# Editing a nanobody against a Pseudomonas helix-turn-helix protein

A tyrosine stands at the end of a helix, just ahead of a short loop, on the surface of a helix-turn-helix domain-containing protein from Pseudomonas aeruginosa. That protein is the target here, and the binder is a nanobody (VHH). Nothing has been tested at the bench: all structures and all changes in binding come from computation.

Target sequence: GADPGRPAVARLQALLAERLAEPPDLDEMAEQVGLSKYHLLRAFKKATGLSPRQWSMQLRTRRALGLLRRGLAVGEVAHALGFADQSHLTRYFTSAYGISPGRYQRAVRG

Starting nanobody: QVQLVESGGGLVQVGGSLRLSCVVSGSTISRYVMGWYRQAPGKRREMVADIFSNGLTDYAGSVKGRFTISRDNAKKTSYLQMNNVKPEDTGVYYCRLISSESYWGQGTQVTVSS

Residues are numbered sequentially along each chain, without an antibody numbering scheme. Every edit is to the binder, and each variant is built on and compared with the incumbent, the best design so far. The starting design has no reliable pose on the target, so its contacts are unknown.

## Phe52→Trp

What happens when Phe52, in the binder's CDR2 loop, takes on the larger ring system of tryptophan?

Prediction: The edit is expected to weaken binding. The variant has no reliable pose either, so contacts cannot explain the loss.

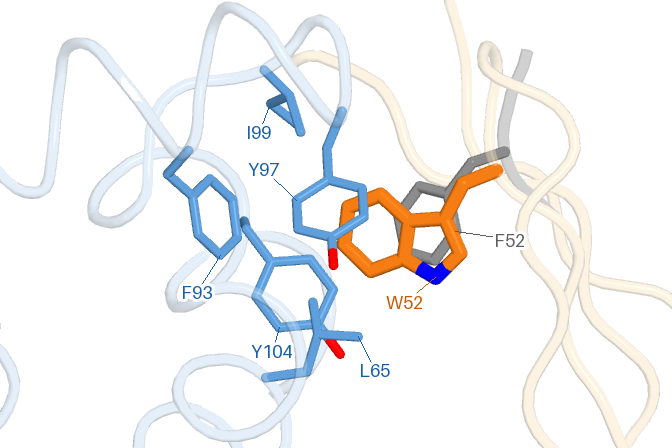
Phe52→Trp near target Leu65, Tyr97, Ile99 and Tyr104, with the old side chain gray, the new one orange and target residues blue. Here and below, any dashes link polar atoms that lie close in one sampled model; the text counts only contacts that most of the models share.

## Asp58→Gly

How does the binder fare if Asp58, also in CDR2, loses its acidic side chain altogether?

Prediction: Modelled binding weakens, and the pose remains uncertain. Glycine removes a charge and loosens the backbone, either of which could matter.

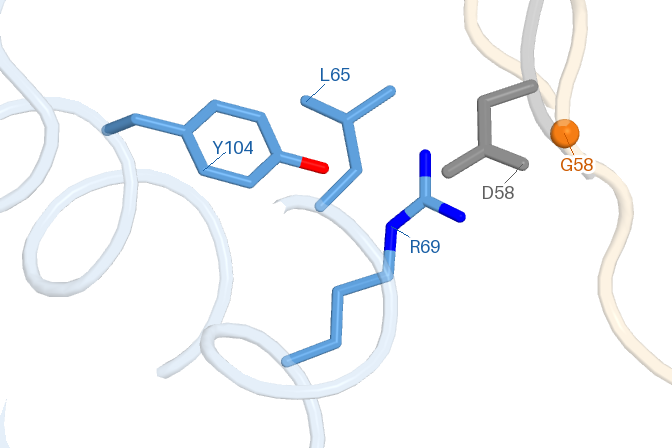
Asp58→Gly with target Leu65, Arg69 and Tyr104.

## Asp58→Asn

What if Asp58 keeps its approximate shape but becomes a neutral amide?

Prediction: This too is predicted to weaken binding. Although no dependable pose emerges, the similarity of the two side chains suggests that the negative charge is useful.

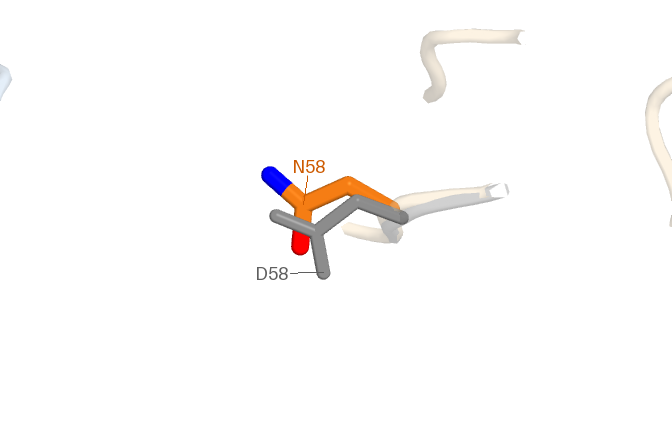
Asp58→Asn, with the old binder overlaid on the new pose and no target residue close enough to draw.

## Thr57→Asp

What does an added negative charge do at neighboring Thr57?

Prediction: Computed binding is about the same. The placement stays unresolved, and the starting design remains the incumbent.

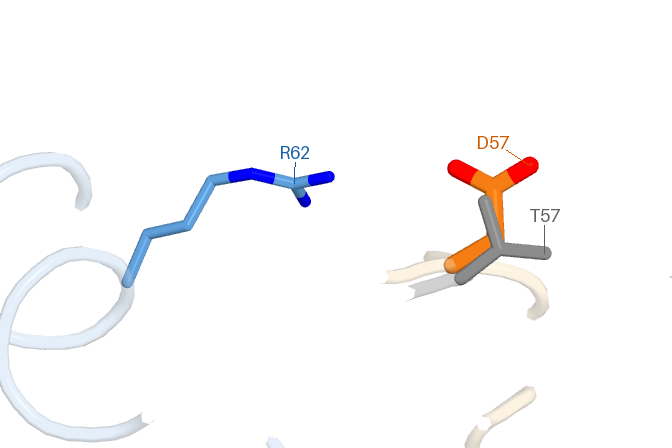
Thr57→Asp with target Arg62.

## Phe52→Ile

How does branched, nonaromatic isoleucine compare with the ring of Phe52?

Prediction: Isoleucine is predicted to weaken binding. Hydrophobic character alone seems insufficient here, though there is no trustworthy pose to show why.

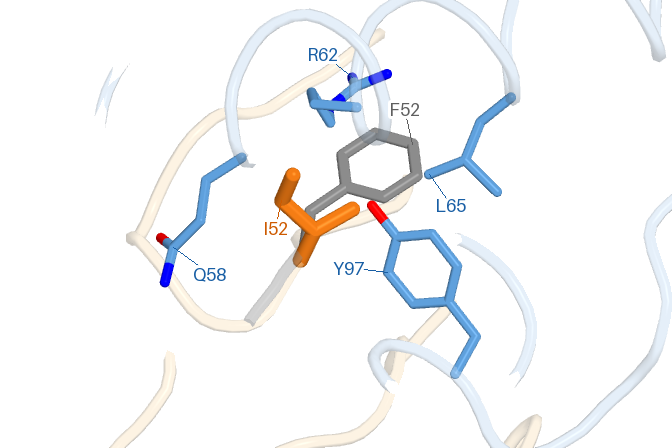
Phe52→Ile with target Gln58, Arg62, Leu65 and Tyr97, the old binder overlaid on the new pose.

## Leu56→Lys

What follows when hydrophobic Leu56 in CDR2 becomes a positively charged lysine?

Prediction: Weaker binding is expected, again without a settled pose. The cause could be the new charge or the loss of leucine's compact nonpolar surface.

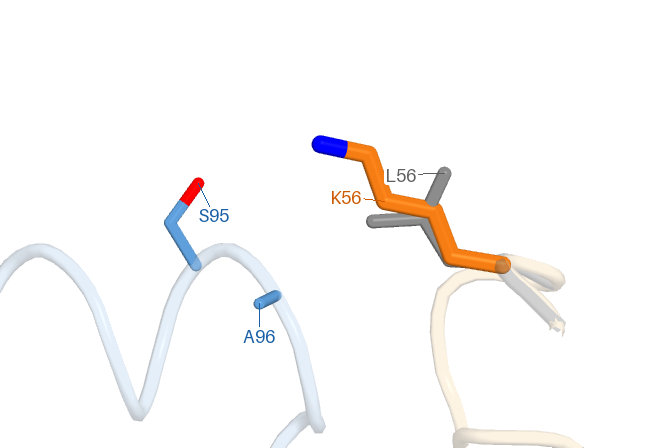
Leu56→Lys with target Ser95 and Ala96, the old binder overlaid on the new pose.

## Phe52→Tyr

What if Phe52 keeps its ring and gains a hydroxyl group?

Prediction: Even this modest edit weakens predicted binding. The pose is still unreliable, but the position appears sensitive to added bulk or polarity.

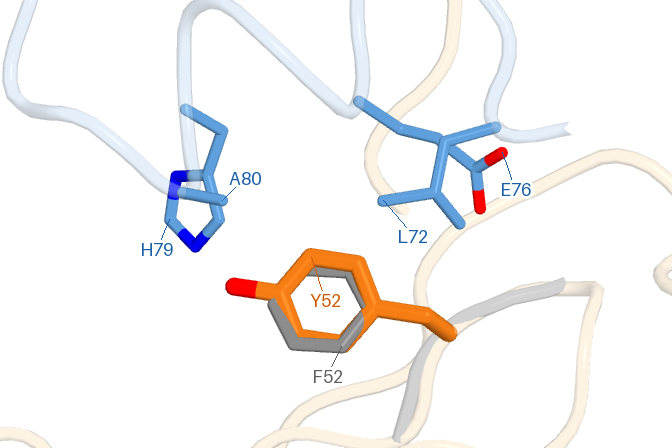
Phe52→Tyr with target Leu72, Glu76, His79 and Ala80, the old binder overlaid on the new pose.

## Asp58→Leu

How does a nonpolar leucine serve in place of Asp58?

Prediction: It is predicted to weaken binding and leaves the pose in doubt. Glycine, asparagine and leucine all lack the carboxylate, which points to that group as the feature worth keeping.

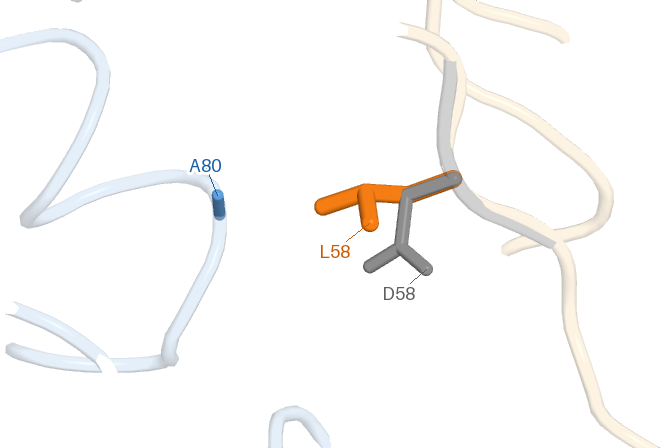
Asp58→Leu with target Ala80, the old binder overlaid on the new pose.

## Ser102→Thr

What does an extra methyl group do at Ser102, a CDR3 residue whose contacts are unknown?

Prediction: The edit is predicted to strengthen binding, and the variant becomes the incumbent. It has a credible pose, in which binder Thr102 grazes target Ala107. So light a contact hardly explains the gain; threonine's branched side chain may also steady CDR3.

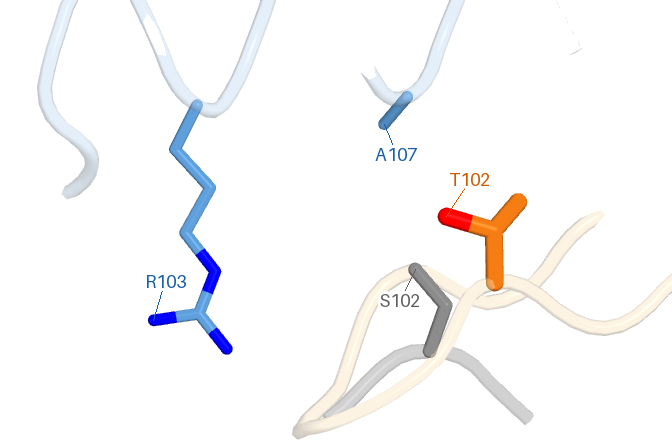
Ser102→Thr with target Arg103 and Ala107.

## Val33→Thr

Val33 in the binder's CDR1 rests against target Ile99. What happens when threonine swaps one of its methyl groups for a hydroxyl?

Prediction: Modelled binding strengthens, and the new incumbent carries Val33→Thr + Ser102→Thr. Thr33 only brushes target Tyr97 and Ile99, while binder Ile98 now packs against target Ile99. The benefit may therefore be indirect, with CDR3 settling closer to the target's loop.

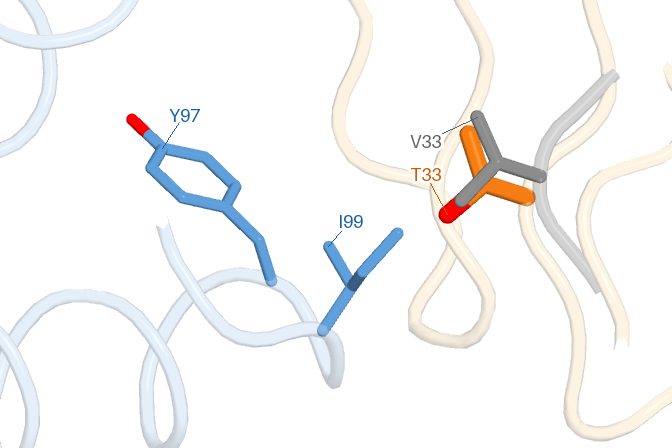
Val33→Thr with target Tyr97 and Ile99.

## Ser100→Asp

Binder Ser100 in CDR3 makes glancing contact with target Arg103. What does aspartate do in its place?

Prediction: Binding is expected to weaken. Asp100 makes the same marginal contact and forms no salt bridge, so its charge may lose favorable contact with water without gaining a partner.

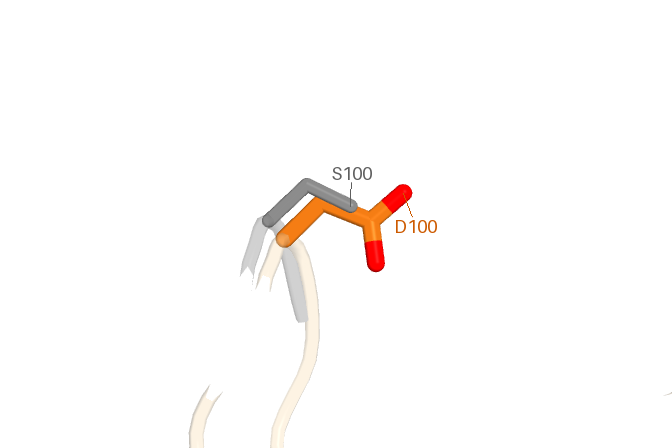
Ser100→Asp, with no target residue close enough to draw.

## Phe52→Met

In the incumbent, binder Phe52 nestles among target Leu65, Tyr97, Ile99 and Tyr104. How does flexible methionine suit that spot?

Prediction: Methionine is predicted to weaken binding sharply, and the pose becomes unreliable. A slender chain probably cannot replace the broad, rigid face that phenylalanine offers this hydrophobic patch.

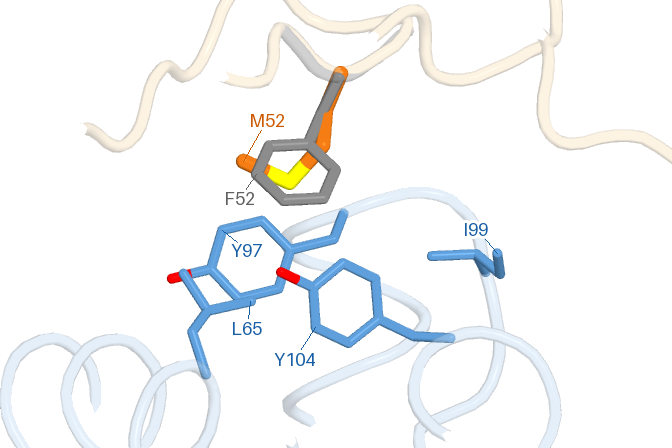
Phe52→Met overlaid on the earlier pose, with target Leu65, Tyr97, Ile99 and Tyr104.

## Ser99→Tyr

The backbone of binder Ser99, in CDR3, hydrogen-bonds to target Arg103. What is the effect of a tyrosine side chain here?

Prediction: Computed binding weakens greatly, with no dependable pose left. Tyrosine has the same backbone atoms, but its bulk may push the loop out of the shape that lets them reach the arginine.

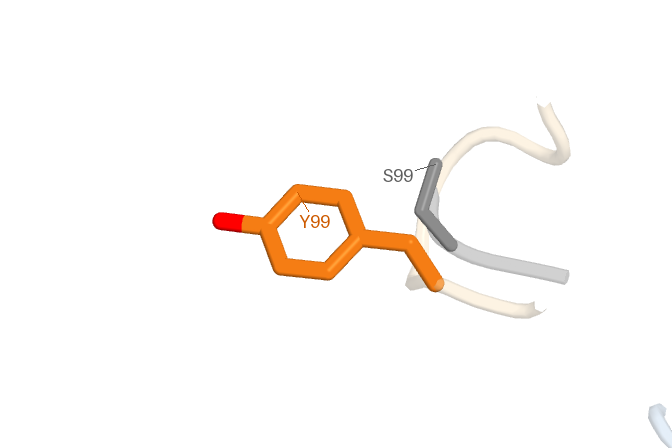
Ser99→Tyr, with no target residue close enough to draw.

## Arg96→Glu

Binder Arg96, at the base of CDR3, lightly touches target Ala107 and Val108. What if its charge is reversed?

Prediction: The reversal is predicted to weaken binding severely, and the binder loses its defined placement. Such faint contacts do not account for this. The arginine may support the binder's own loop structure.

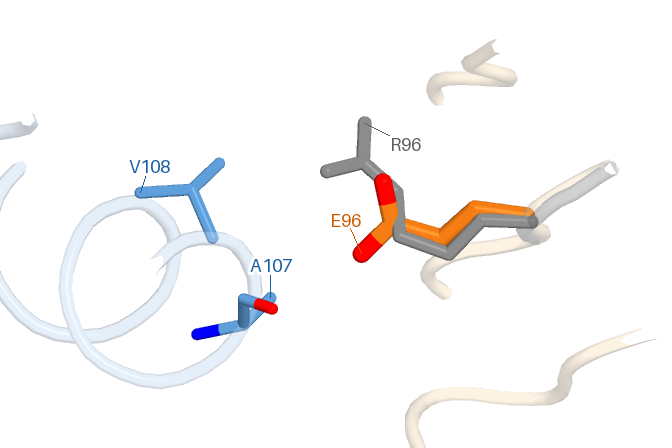
Arg96→Glu overlaid on the earlier pose, with target Ala107 and Val108.

## Leu56→Arg

Binder Leu56 lies against target Tyr97. How does arginine fare there?

Prediction: A large drop in binding is expected, and the pose is no longer credible. As with lysine, a long cation replaces a compact hydrophobic group. It probably fits the tyrosine less well and may be repelled by nearby target Arg62.

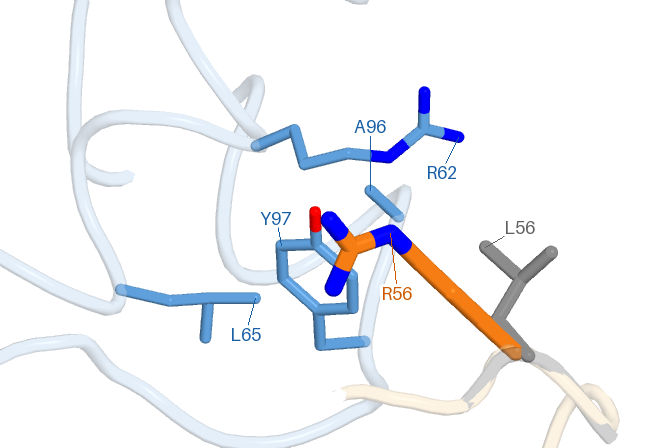
Leu56→Arg overlaid on the earlier pose, with target Arg62, Leu65, Ala96 and Tyr97.

## Thr102→Ser

With Thr33 in place, binder Thr102 hydrogen-bonds to target Arg103. What happens if it returns to serine?

Prediction: Modelled binding weakens markedly and the pose becomes uncertain, so Thr102 stays. Serine also has a hydroxyl, which suggests that threonine's methyl matters, perhaps by orienting that hydroxyl or by meeting target Ala107.

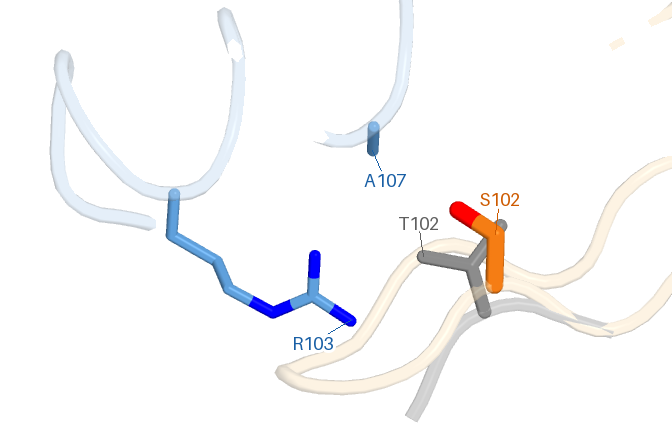
Thr102→Ser overlaid on the earlier pose, with target Arg103 and Ala107.

## Ser100→Glu

Binder Ser100 sits at the fringe of target Arg103. What comes of glutamate, which has a longer reach than aspartate?

Prediction: Glutamate is predicted to weaken binding. It still only skims Arg103, and a new hydrogen bond from binder Arg96 to the backbone of target Ala107 does not make up the loss. Neither acid forms a salt bridge, so both may carry an uncompensated charge.

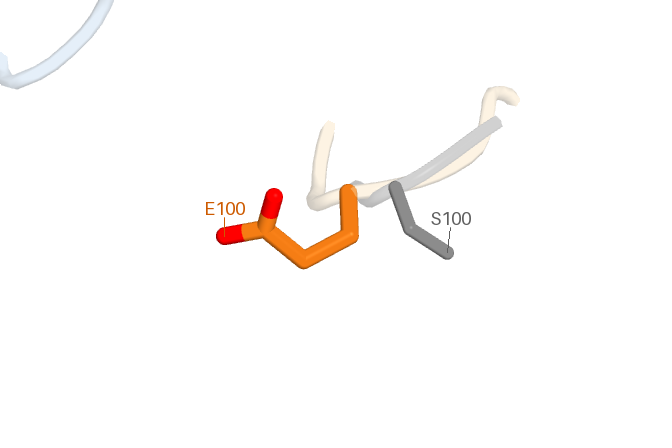
Ser100→Glu, with no target residue close enough to draw.

## Phe52→Leu

How does leucine handle the contacts that binder Phe52 makes with target Leu65, Tyr97, Ile99 and Tyr104?

Prediction: Expected binding weakens steeply, and no reliable pose survives. With aliphatic chains and larger aromatics all falling short, the patch seems to suit the particular size and flatness of an unsubstituted phenyl ring.

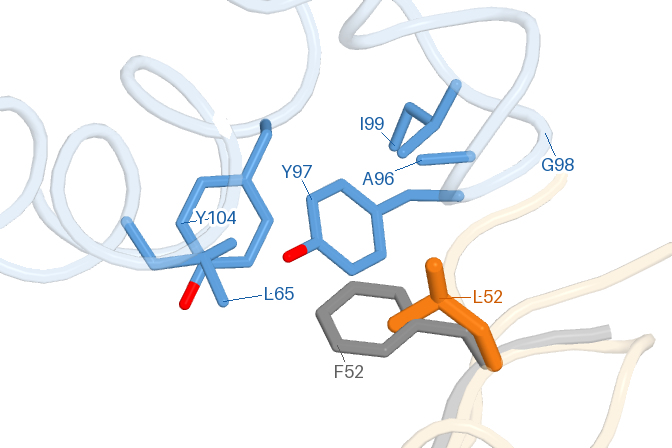
Phe52→Leu overlaid on the earlier pose, with target Leu65, Ala96, Tyr97, Ile99 and Tyr104.

## Asn54→Thr

Asn54 in the binder's CDR2 hydrogen-bonds to the backbone of target Ala96. What changes with threonine?

Prediction: The edit is predicted to strengthen binding greatly, and this variant becomes the incumbent. Thr54 keeps the hydrogen bond and also packs against target Ala96 and Tyr97, while binder Leu56 gains contact with Ala96. Threonine likely succeeds by supplying a polar anchor and a nonpolar surface in one short side chain.

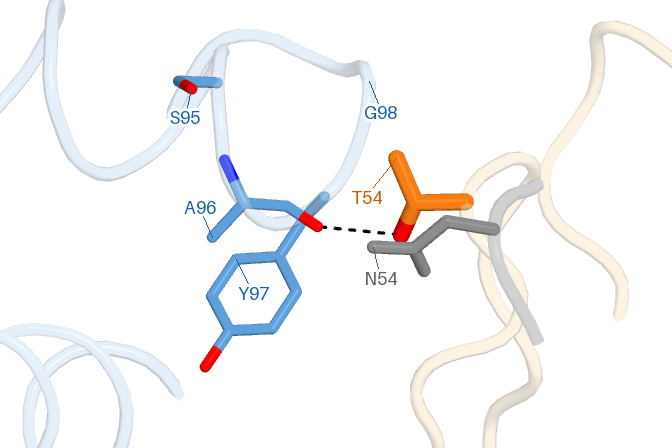
Asn54→Thr with target Ser95, Ala96, Tyr97 and Gly98.

## The resulting design

The best design overall carries Val33→Thr + Asn54→Thr + Ser102→Thr. It is predicted to bind far more strongly than the starting nanobody, and its interface is modelled with confidence.

Final sequence: QVQLVESGGGLVQVGGSLRLSCVVSGSTISRYTMGWYRQAPGKRREMVADIFSTGLTDYAGSVKGRFTISRDNAKKTSYLQMNNVKPEDTGVYYCRLISSETYWGQGTQVTVSS

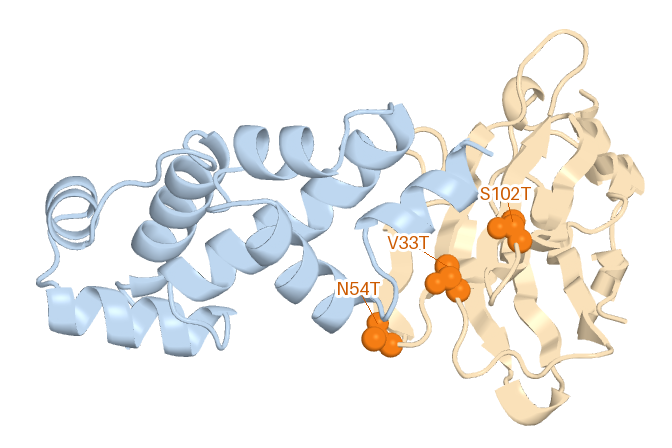
The final complex, with the target pale blue, the binder pale orange and the side chains that differ from the start as orange spheres.

## What does this target want from a binder?

The predictions favor a closely fitted hydrophobic center. Binder Phe52 covers target Leu65, Tyr97, Ile99 and Tyr104, and no tested replacement matches it. Beside it, binder Thr54 and Leu56 pack against target Ala96 and Tyr97, with Thr54 also hydrogen-bonding to the Ala96 backbone.

They favor acids where those can pair directly with the target's arginines. Binder Asp58 forms salt bridges with target Arg62 and Arg69, a likely reason its neutral replacements fare worse. Binder Asp50 pairs with Arg69 and hydrogen-bonds to target Tyr104, and the backbone of binder Thr57 bonds to Arg62. In the framework, binder Met47 rests on target Arg69 and binder Tyr37 on target Val108. Asp50, Met47 and Tyr37 were never varied, so their importance rests on contacts alone.

In CDR3, the predictions favor small polar residues around target Arg103, which hydrogen-bonds to binder Thr102 and the backbone of binder Ser99. Thr102 also packs against target Ala107, and binder Ile98 lies against target Ile99, Arg103 and Ala107. In CDR1, threonine is preferred to valine at position 33, probably for an indirect reason.

On the binder, the predictions argue against replacing Phe52, neutralizing Asp58, placing a positive charge at 56, adding tyrosine's bulk at 99, putting an acid at 96 or 100, or trimming Thr102 to serine.